Editing a nanobody against a DUF721 domain-containing protein from Burkholderiales

Target sequence: MPRRAPLPRLSVPMADALAGHEGLGSLLQRIQASNARLAAAGAALPAGLAAHVSAGPLDENGWTLLARSGSAAAKLRQCLPGIQQRLAQQGWPEVAIRVKVHVSREV

Starting nanobody (VHH) sequence: QVQLVESGGGLVQPGGSLRLSCAASRSSISNYNAGWYRQAPGKERESVASHDIYGLTQYADSVKGRFTISRDNAKNTVYLQMNSLKPEDTAVYYCTTVDPDTSTRSWGQGTQVTVSS

Here is the predicted structure of the unmutated complex.
Amino acid sequence: MPRRAPLPRLSVPMADALAGHEGLGSLLQRIQASNARLAAAGAALPAGLAAHVSAGPLDENGWTLLARSGSAAAKLRQCLPGIQQRLAQQGWPEVAIRVKVHVSREV
Amino acid sequence: QVQLVESGGGLVQPGGSLRLSCAASRSSISNYNAGWYRQAPGKERESVASHDIYGLTQYADSVKGRFTISRDNAKNTVYLQMNSLKPEDTAVYYCTTVDPDTSTRSWGQGTQVTVSS
Repeated sequence: MPRRAPLPRLSVPMADALAGHEGLGSLLQRIQASNARLAAAGAALPAGLAAHVSAGPLDENGWTLLARSGSAAAKLRQCLPGIQQRLAQQGWPEVAIRVKVHVSREV
Repeated sequence: QVQLVESGGGLVQPGGSLRLSCAASRSSISNYNAGWYRQAPGKERESVASHDIYGLTQYADSVKGRFTISRDNAKNTVYLQMNSLKPEDTAVYYCTTVDPDTSTRSWGQGTQVTVSS
């Protein structure tokens, strides 16, 4: 059975720098944790909403979800109780969820 | 099919400390979100502390500042350090793990903590 490759891939010198639980590895783990939570939360989101939500910063004090519009943000806020319940079922520690509107200008 | 065995419970006076251990077998603890729950007589089981696979922790408000969850992947063990114990901490304490990919939860058999005034 092939092993799934993690994304993103690190170079060999960068992999050596991630030998512990601190520093650069901790930053990358926070990014991975936020993305993992959003993937789990996807089951609690209406299908049309998920395309307008992205994962933002995560720490012990909170987790930010980014919505592409004010209407997406309003709908996302109504989903927060279901999201929290789903994450709790998977054993993720509960943190406050903040919804912010972030309109990407990238092309 | 991870198996979990708690130890370290017992009788302690108020203000005392205990350290609970949860030894896992048949799977590496590093792959699981882990936590401690407790259940006092006549009450529902409640979450006490949690520690996800990325190292984020949370605590029930009633234990914040007194309890600390940790894990040692080399020993395949999850710990709960309990300081400044109060009679209301009296309960059976359960270790639990969840595979975040499958939502499969496992429980230990529990260990009794009794804080007598």

The site on the target comprised a helical stretch around A33 and R37, a second helical stretch ending at Q90, the G91–W92–P93 loop that follows it, and a strand bearing L58. The starting binder met this surface with all three of its complementarity-determining loops (CDRs). Residues are numbered sequentially along each chain, not by an antibody convention. Edits always refer to the binder, and "the parent" means the best design so far. All structures and outcomes here were computed, and none was confirmed by experiment.

1. L56F and Q58G, both in CDR2, were predicted to be advantageous. L56 had lain against target L58, D59, E60 and P93; the larger phenyl ring kept the first two and reached target R30 and A33, perhaps filling the space between helix and strand more fully. Glycine gave up Q58's hydrogen bonds to the backbone of target E60 and E94. Binder Y54 gained contact with target A36, while binder R105 lost its bond to target A88. The pair was carried forward as the new parent.

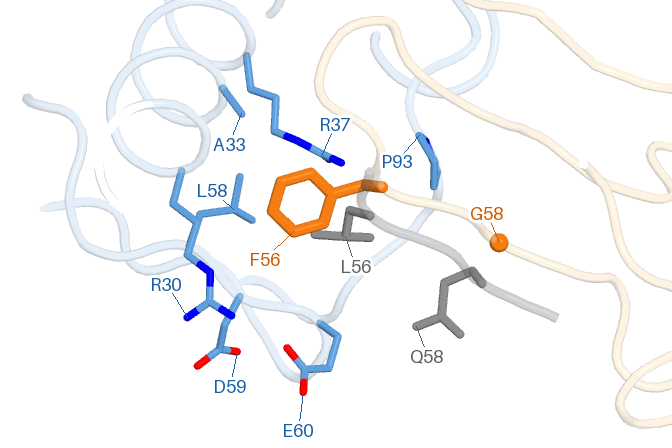
L56F and Q58G near target R30, A33, L58 and P93, with old side chains gray, new ones orange and target residues blue. In every panel, a dashed line is a polar contact in that particular model; the description keeps to bonds found in a majority of the models.

2. With N33Y in CDR1 and D52F and F56V in CDR2, predicted affinity fell sharply, and no reliable binding pose emerged. N33 had hydrogen-bonded to the backbone of target Q90, and D52 had formed a salt bridge with target R37. Aromatic replacements could plausibly disrupt both, while valine offers less reach than phenylalanine.

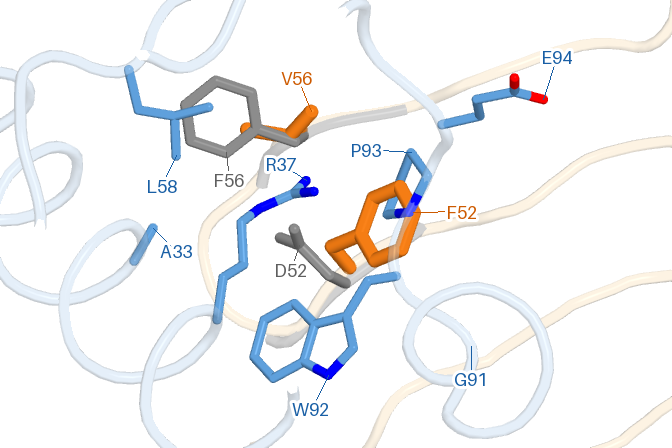
F56V and D52F overlaid on the parent's pose, near target A33, R37 and L58.

3. Y32K in CDR1, with D99H and S103A in CDR3, was predicted to be tolerated, leaving the outcome essentially unchanged. Binder positions 32 and 99 had no stable target contact before or after. A103 only grazed target Q90, so the serine's hydrogen bond to that residue appeared dispensable. The parent was kept.

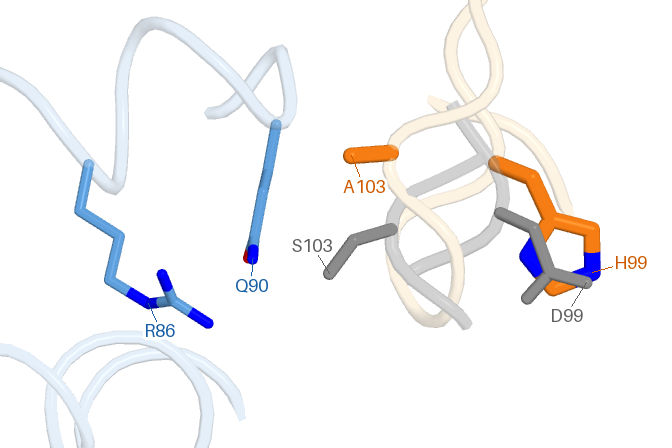
S103A and D99H with target R86 and Q90.

4. The combination of N33Y and the CDR2 edit T57I was predicted to be severely damaging. No dependable pose was found. T57 had scarcely met target P93, which made the exchange of N33's compact, hydrogen-bonding amide for a bulky ring the likelier cause.

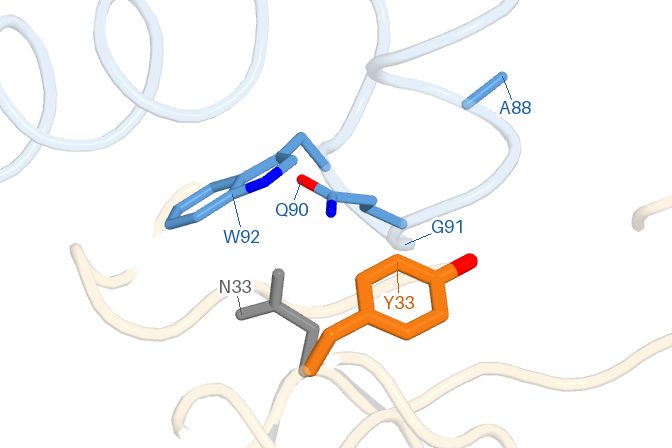
N33Y overlaid on the parent's pose, beside target Q90, G91 and W92.

5. After N33L and the CDR3 edit P100N, predicted affinity dropped steeply. Leucine still rested on target G91 and W92, but its hydrocarbon side chain could not bond to target Q90. N100 retained little of proline's contact with target W92. Binder I53 also left that tryptophan and binder S103 lost its hydrogen bond, suggesting a wider loosening.

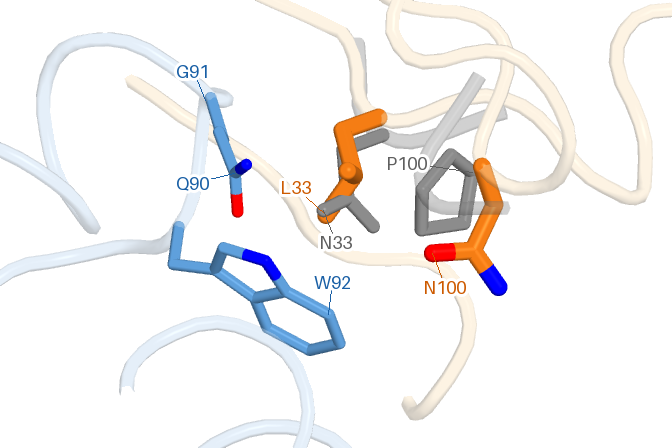
N33L and P100N with target Q90, G91 and W92.

6. D52N and I53F, neighbours in CDR2, brought a large fall in predicted affinity. The pose became uncertain. Asparagine keeps aspartate's shape but lacks the charge that paired with target R37, and phenylalanine may have been too large where I53 had leaned on target W92.

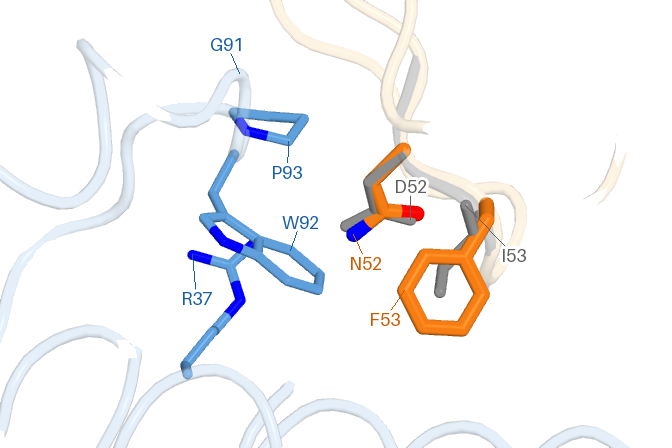
D52N and I53F overlaid on the parent's pose, near target R37 and W92.

7. H51L and I53Y in CDR2, together with R105L in CDR3, were predicted to be highly damaging, and the binder could not be placed reliably. H51 had only brushed target P93. More plausible causes were an aromatic ring replacing I53 against target W92, and the loss of R105, which in the parent bonded to the backbone of target Q89.

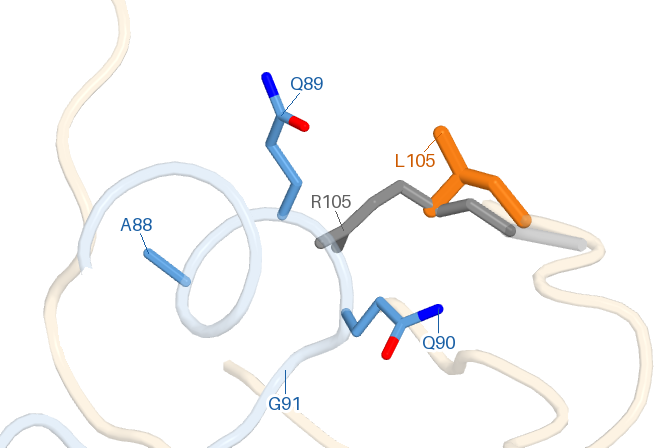
R105L overlaid on the parent's pose, beside target A88, Q89 and Q90.

8. When Y54H in CDR2 was paired with V98S in CDR3, predicted affinity fell far below the parent's. The smaller, more polar histidine kept contact with target Q32, A33 and W92 but not A36. S98 stayed against target Q90 and added a bond to its backbone, which apparently did not compensate for the other changes.

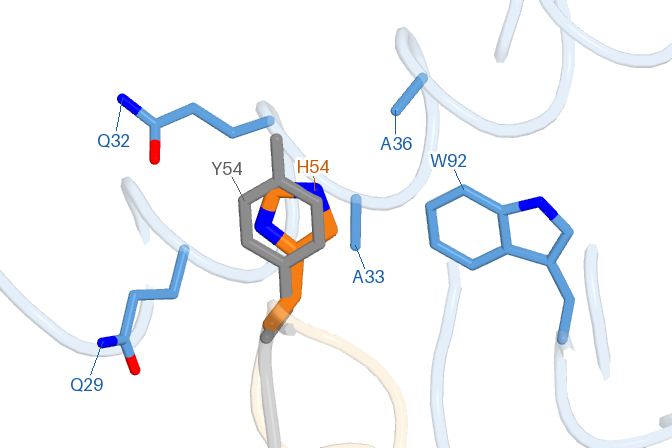
Y54H among target Q29, Q32, A33, A36 and W92.

9. Y54F with G58R was predicted to be very damaging. Phenylalanine touched the same four target residues as tyrosine, and R58 added packing against target P93 and E94, so the contacts did not explain the result. Either the missing hydroxyl or the long, charged replacement for glycine could have been responsible.

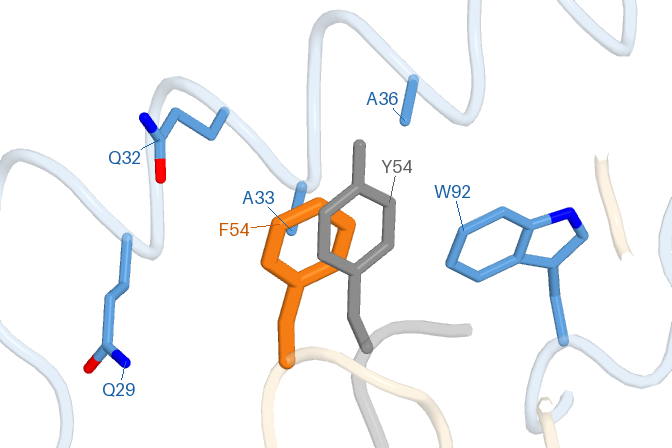
Y54F among target Q29, Q32, A33, A36 and W92.

10. For D52I, F56N and V98L, predicted affinity fell heavily and no credible pose remained. Isoleucine could not form the salt bridge to target R37, and asparagine put a small polar group where F56 had covered target A33 and L58. Leucine also added bulk beside target Q90. Their separate costs were unresolved.

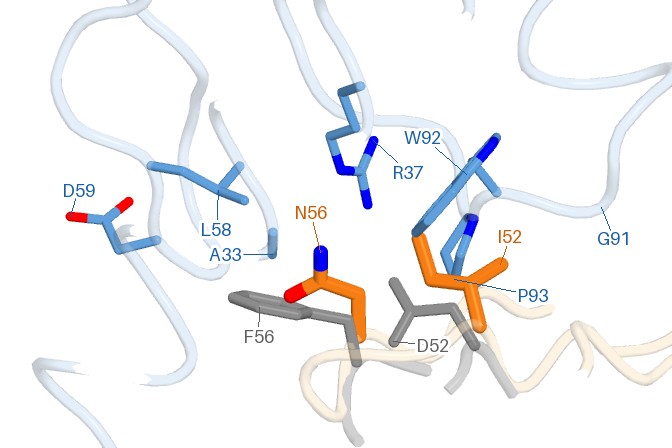
F56N and D52I overlaid on the parent's pose, near target A33, R37 and L58.

11. N33D and S103E together were predicted to do great damage. The complex had no well-defined pose. Both original side chains had hydrogen-bonded to target Q90, and the edits placed two negative charges near it. An ionized aspartate cannot donate a bond to a backbone carbonyl, which may have mattered at binder position 33.

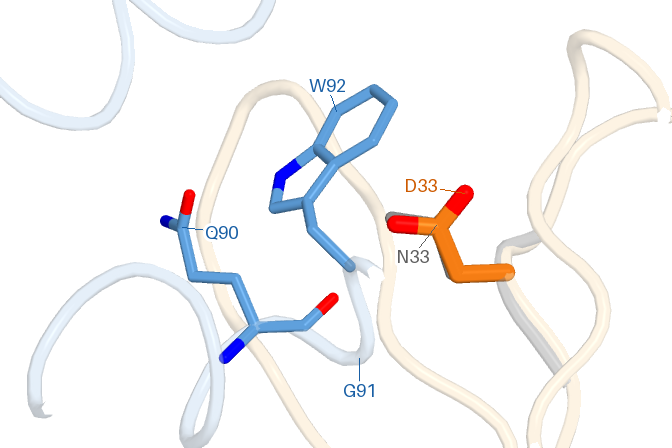
N33D overlaid on the parent's pose, beside target Q90, G91 and W92.

12. The CDR2 edits D52Y, F56Y and T57W lowered predicted affinity greatly, leaving the pose in doubt. The charge facing target R37 was removed and all three side chains grew, so crowding near target W92 and P93 may have compounded the loss. The modest F56Y change could not be judged separately.

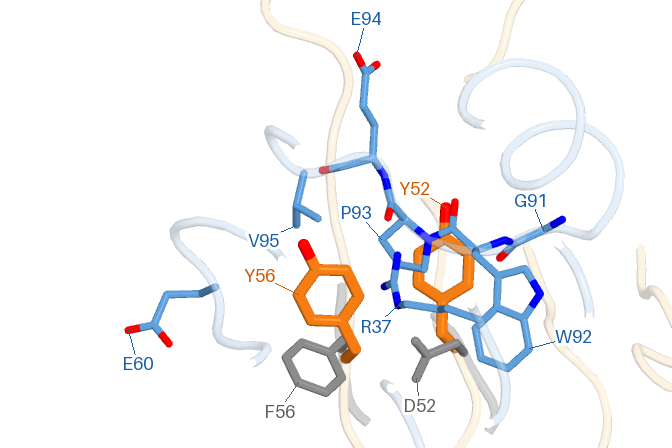
F56Y and D52Y overlaid on the parent's pose, near target R37, E60 and P93.

13. With H51Q and D52N, predicted affinity again fell a long way. No trustworthy pose was obtained. Because H51 had made so little target contact and asparagine is so close to aspartate in size, this trial pointed most directly to a need for negative charge opposite target R37, although a structural role for H51 remained possible.

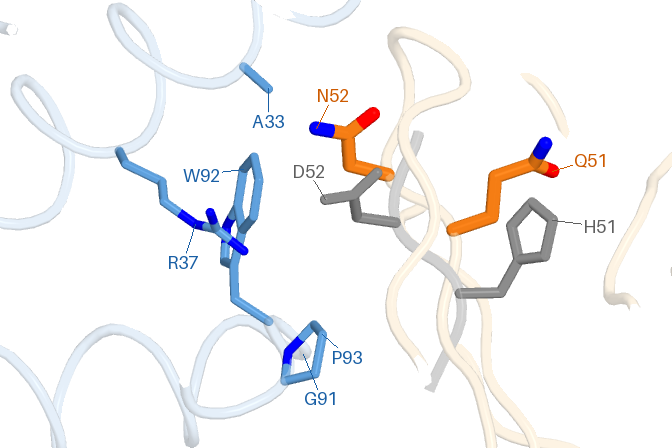
D52N and H51Q with target R37, W92 and P93.

14. D52F plus Y54R was predicted to be strongly damaging, with no settled pose. Besides removing the acid, the pair replaced the ring lying on target A33, A36 and W92 with a flexible cation, probably a poor match for that nonpolar patch near target R37.

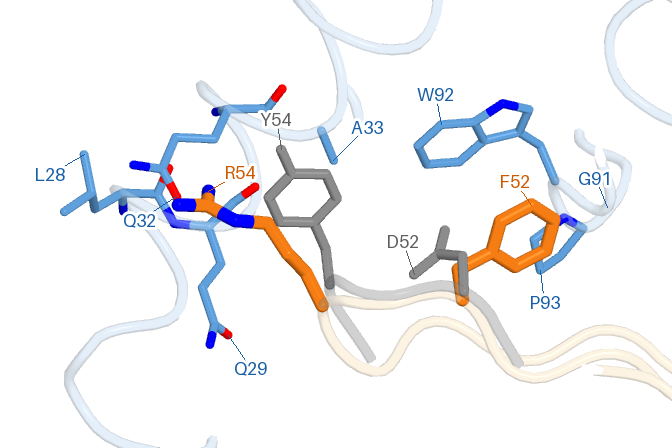
Y54R and D52F overlaid on the parent's pose, near target Q32, A33 and W92.

15. Y54L, V98H and S103D produced a steep decline in predicted affinity. The binder shifted, and L54 lay on target Q29, R30 and A33, away from W92. H98 and D103 both hydrogen-bonded to target Q90, and binder I53 and F56 found new partners. However, binder D52 lost its salt bridge, S50 left target P93 and F56 left target A33. The tyrosine ring may have helped hold the earlier alignment.

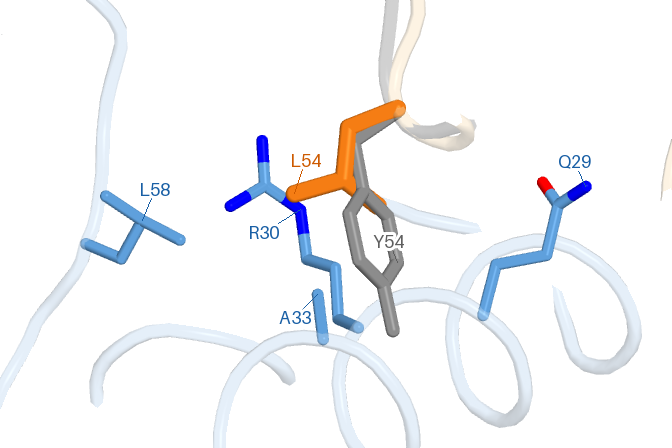
Y54L near target Q29, R30 and A33, with the parent overlaid on the new pose.

16. S50R in CDR2, combined with D52N and R105L, was predicted to be deeply damaging. The binder had no reliable placement. A long arginine replaced the small serine against target P93, while the side chains that had engaged target R37 and Q89 were both changed. Any of these could have contributed.

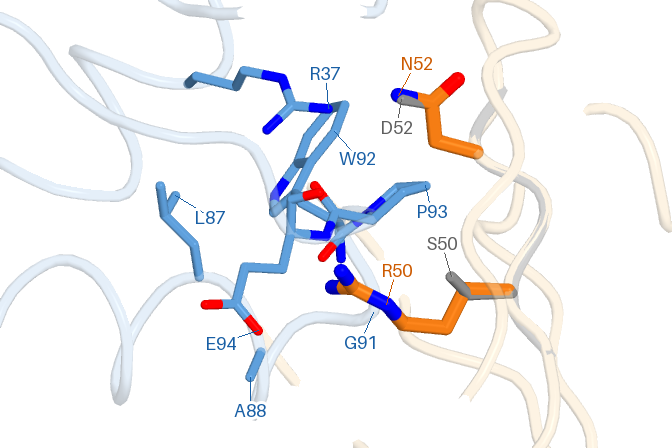
D52N and S50R overlaid on the parent's pose, near target R37, W92 and P93.

17. With V98A, D101L and S103A, all in CDR3, predicted affinity rose. The pose shifted. D101 had made no lasting contact, whereas L101 rested on target A40 and bonded through its backbone to target R86 and Q90. A98 stayed against target Q90, and A103 traded serine's hydrogen bond for packing on target Q89 and Q90. New bonds linked the backbones of binder Y54 and P100 to target Q29 and W92, respectively, and binder R105 regained target A88. Two smaller side chains and a hydrophobic one may have let the loop sit closer, though no edit was isolated. This design became the parent.

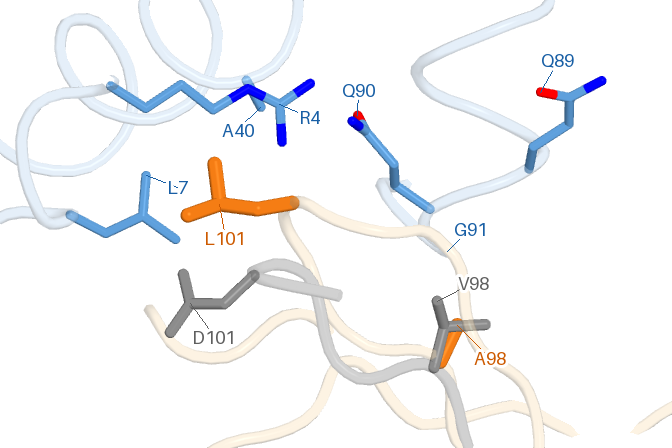
D101L and V98A near target A40, Q89 and Q90, with the preceding parent overlaid on the new pose.

18. S30G in CDR1, with S50R and I53L, was predicted to be severely damaging, and no convincing pose was found. S30 had lacked a stable target contact. Arginine's bulk against target P93 was a likelier cause, although leucine's different branching might also have disturbed the fit to target W92.

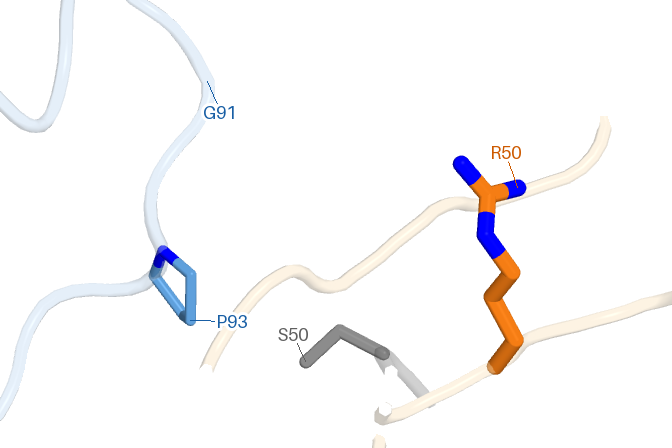
S50R with target G91 and P93.

The best design came from trial 17. It carried L56F, Q58G, V98A, D101L and S103A, and was predicted to bind far better than the starting nanobody, with a confidently modelled interface.

Final sequence: QVQLVESGGGLVQPGGSLRLSCAASRSSISNYNAGWYRQAPGKERESVASHDIYGFTGYADSVKGRFTISRDNAKNTVYLQMNSLKPEDTAVYYCTTADPLTATRSWGQGTQVTVSS

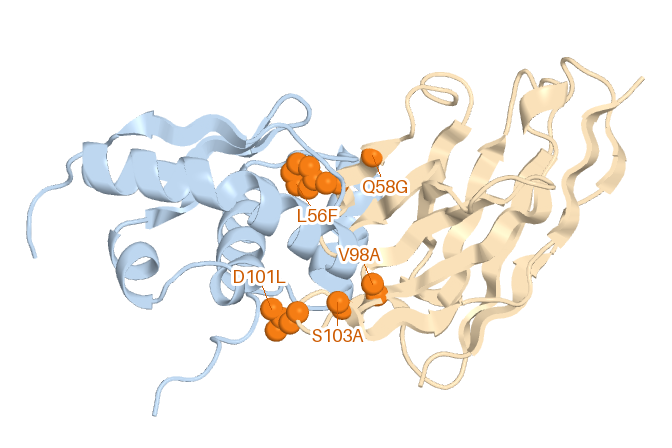
The final complex, with the target pale blue, the binder pale orange and side chains that differ from the start as orange spheres.

For this target, the predictions favored a binder that surrounds the G91–W92–P93 loop and engages the helices on either side. They favored aspartate at binder position 52, opposite target R37, and asparagine at 33, bonding to the backbone of target Q90. Tyrosine at 54, with I53 and P100, covered target W92, while phenylalanine at 56, introduced with glycine at 58, spanned target A33 and L58. A small serine suited position 50, against target P93. In CDR3, the preferred arrangement was alanine at 98 and 103, leucine at 101 against target A40, and arginine at 105 bonding to the target backbone.

The predictions disfavored removing the charge at binder position 52, replacing N33 or Y54, adding bulk at 50 or 53, and placing an acid at 103. Extra hydrogen bonds to target Q90 did not by themselves ensure a better design. Since every trial combined edits, these preferences remain inferences, best supported where different substitutions at one position repeatedly gave the same outcome.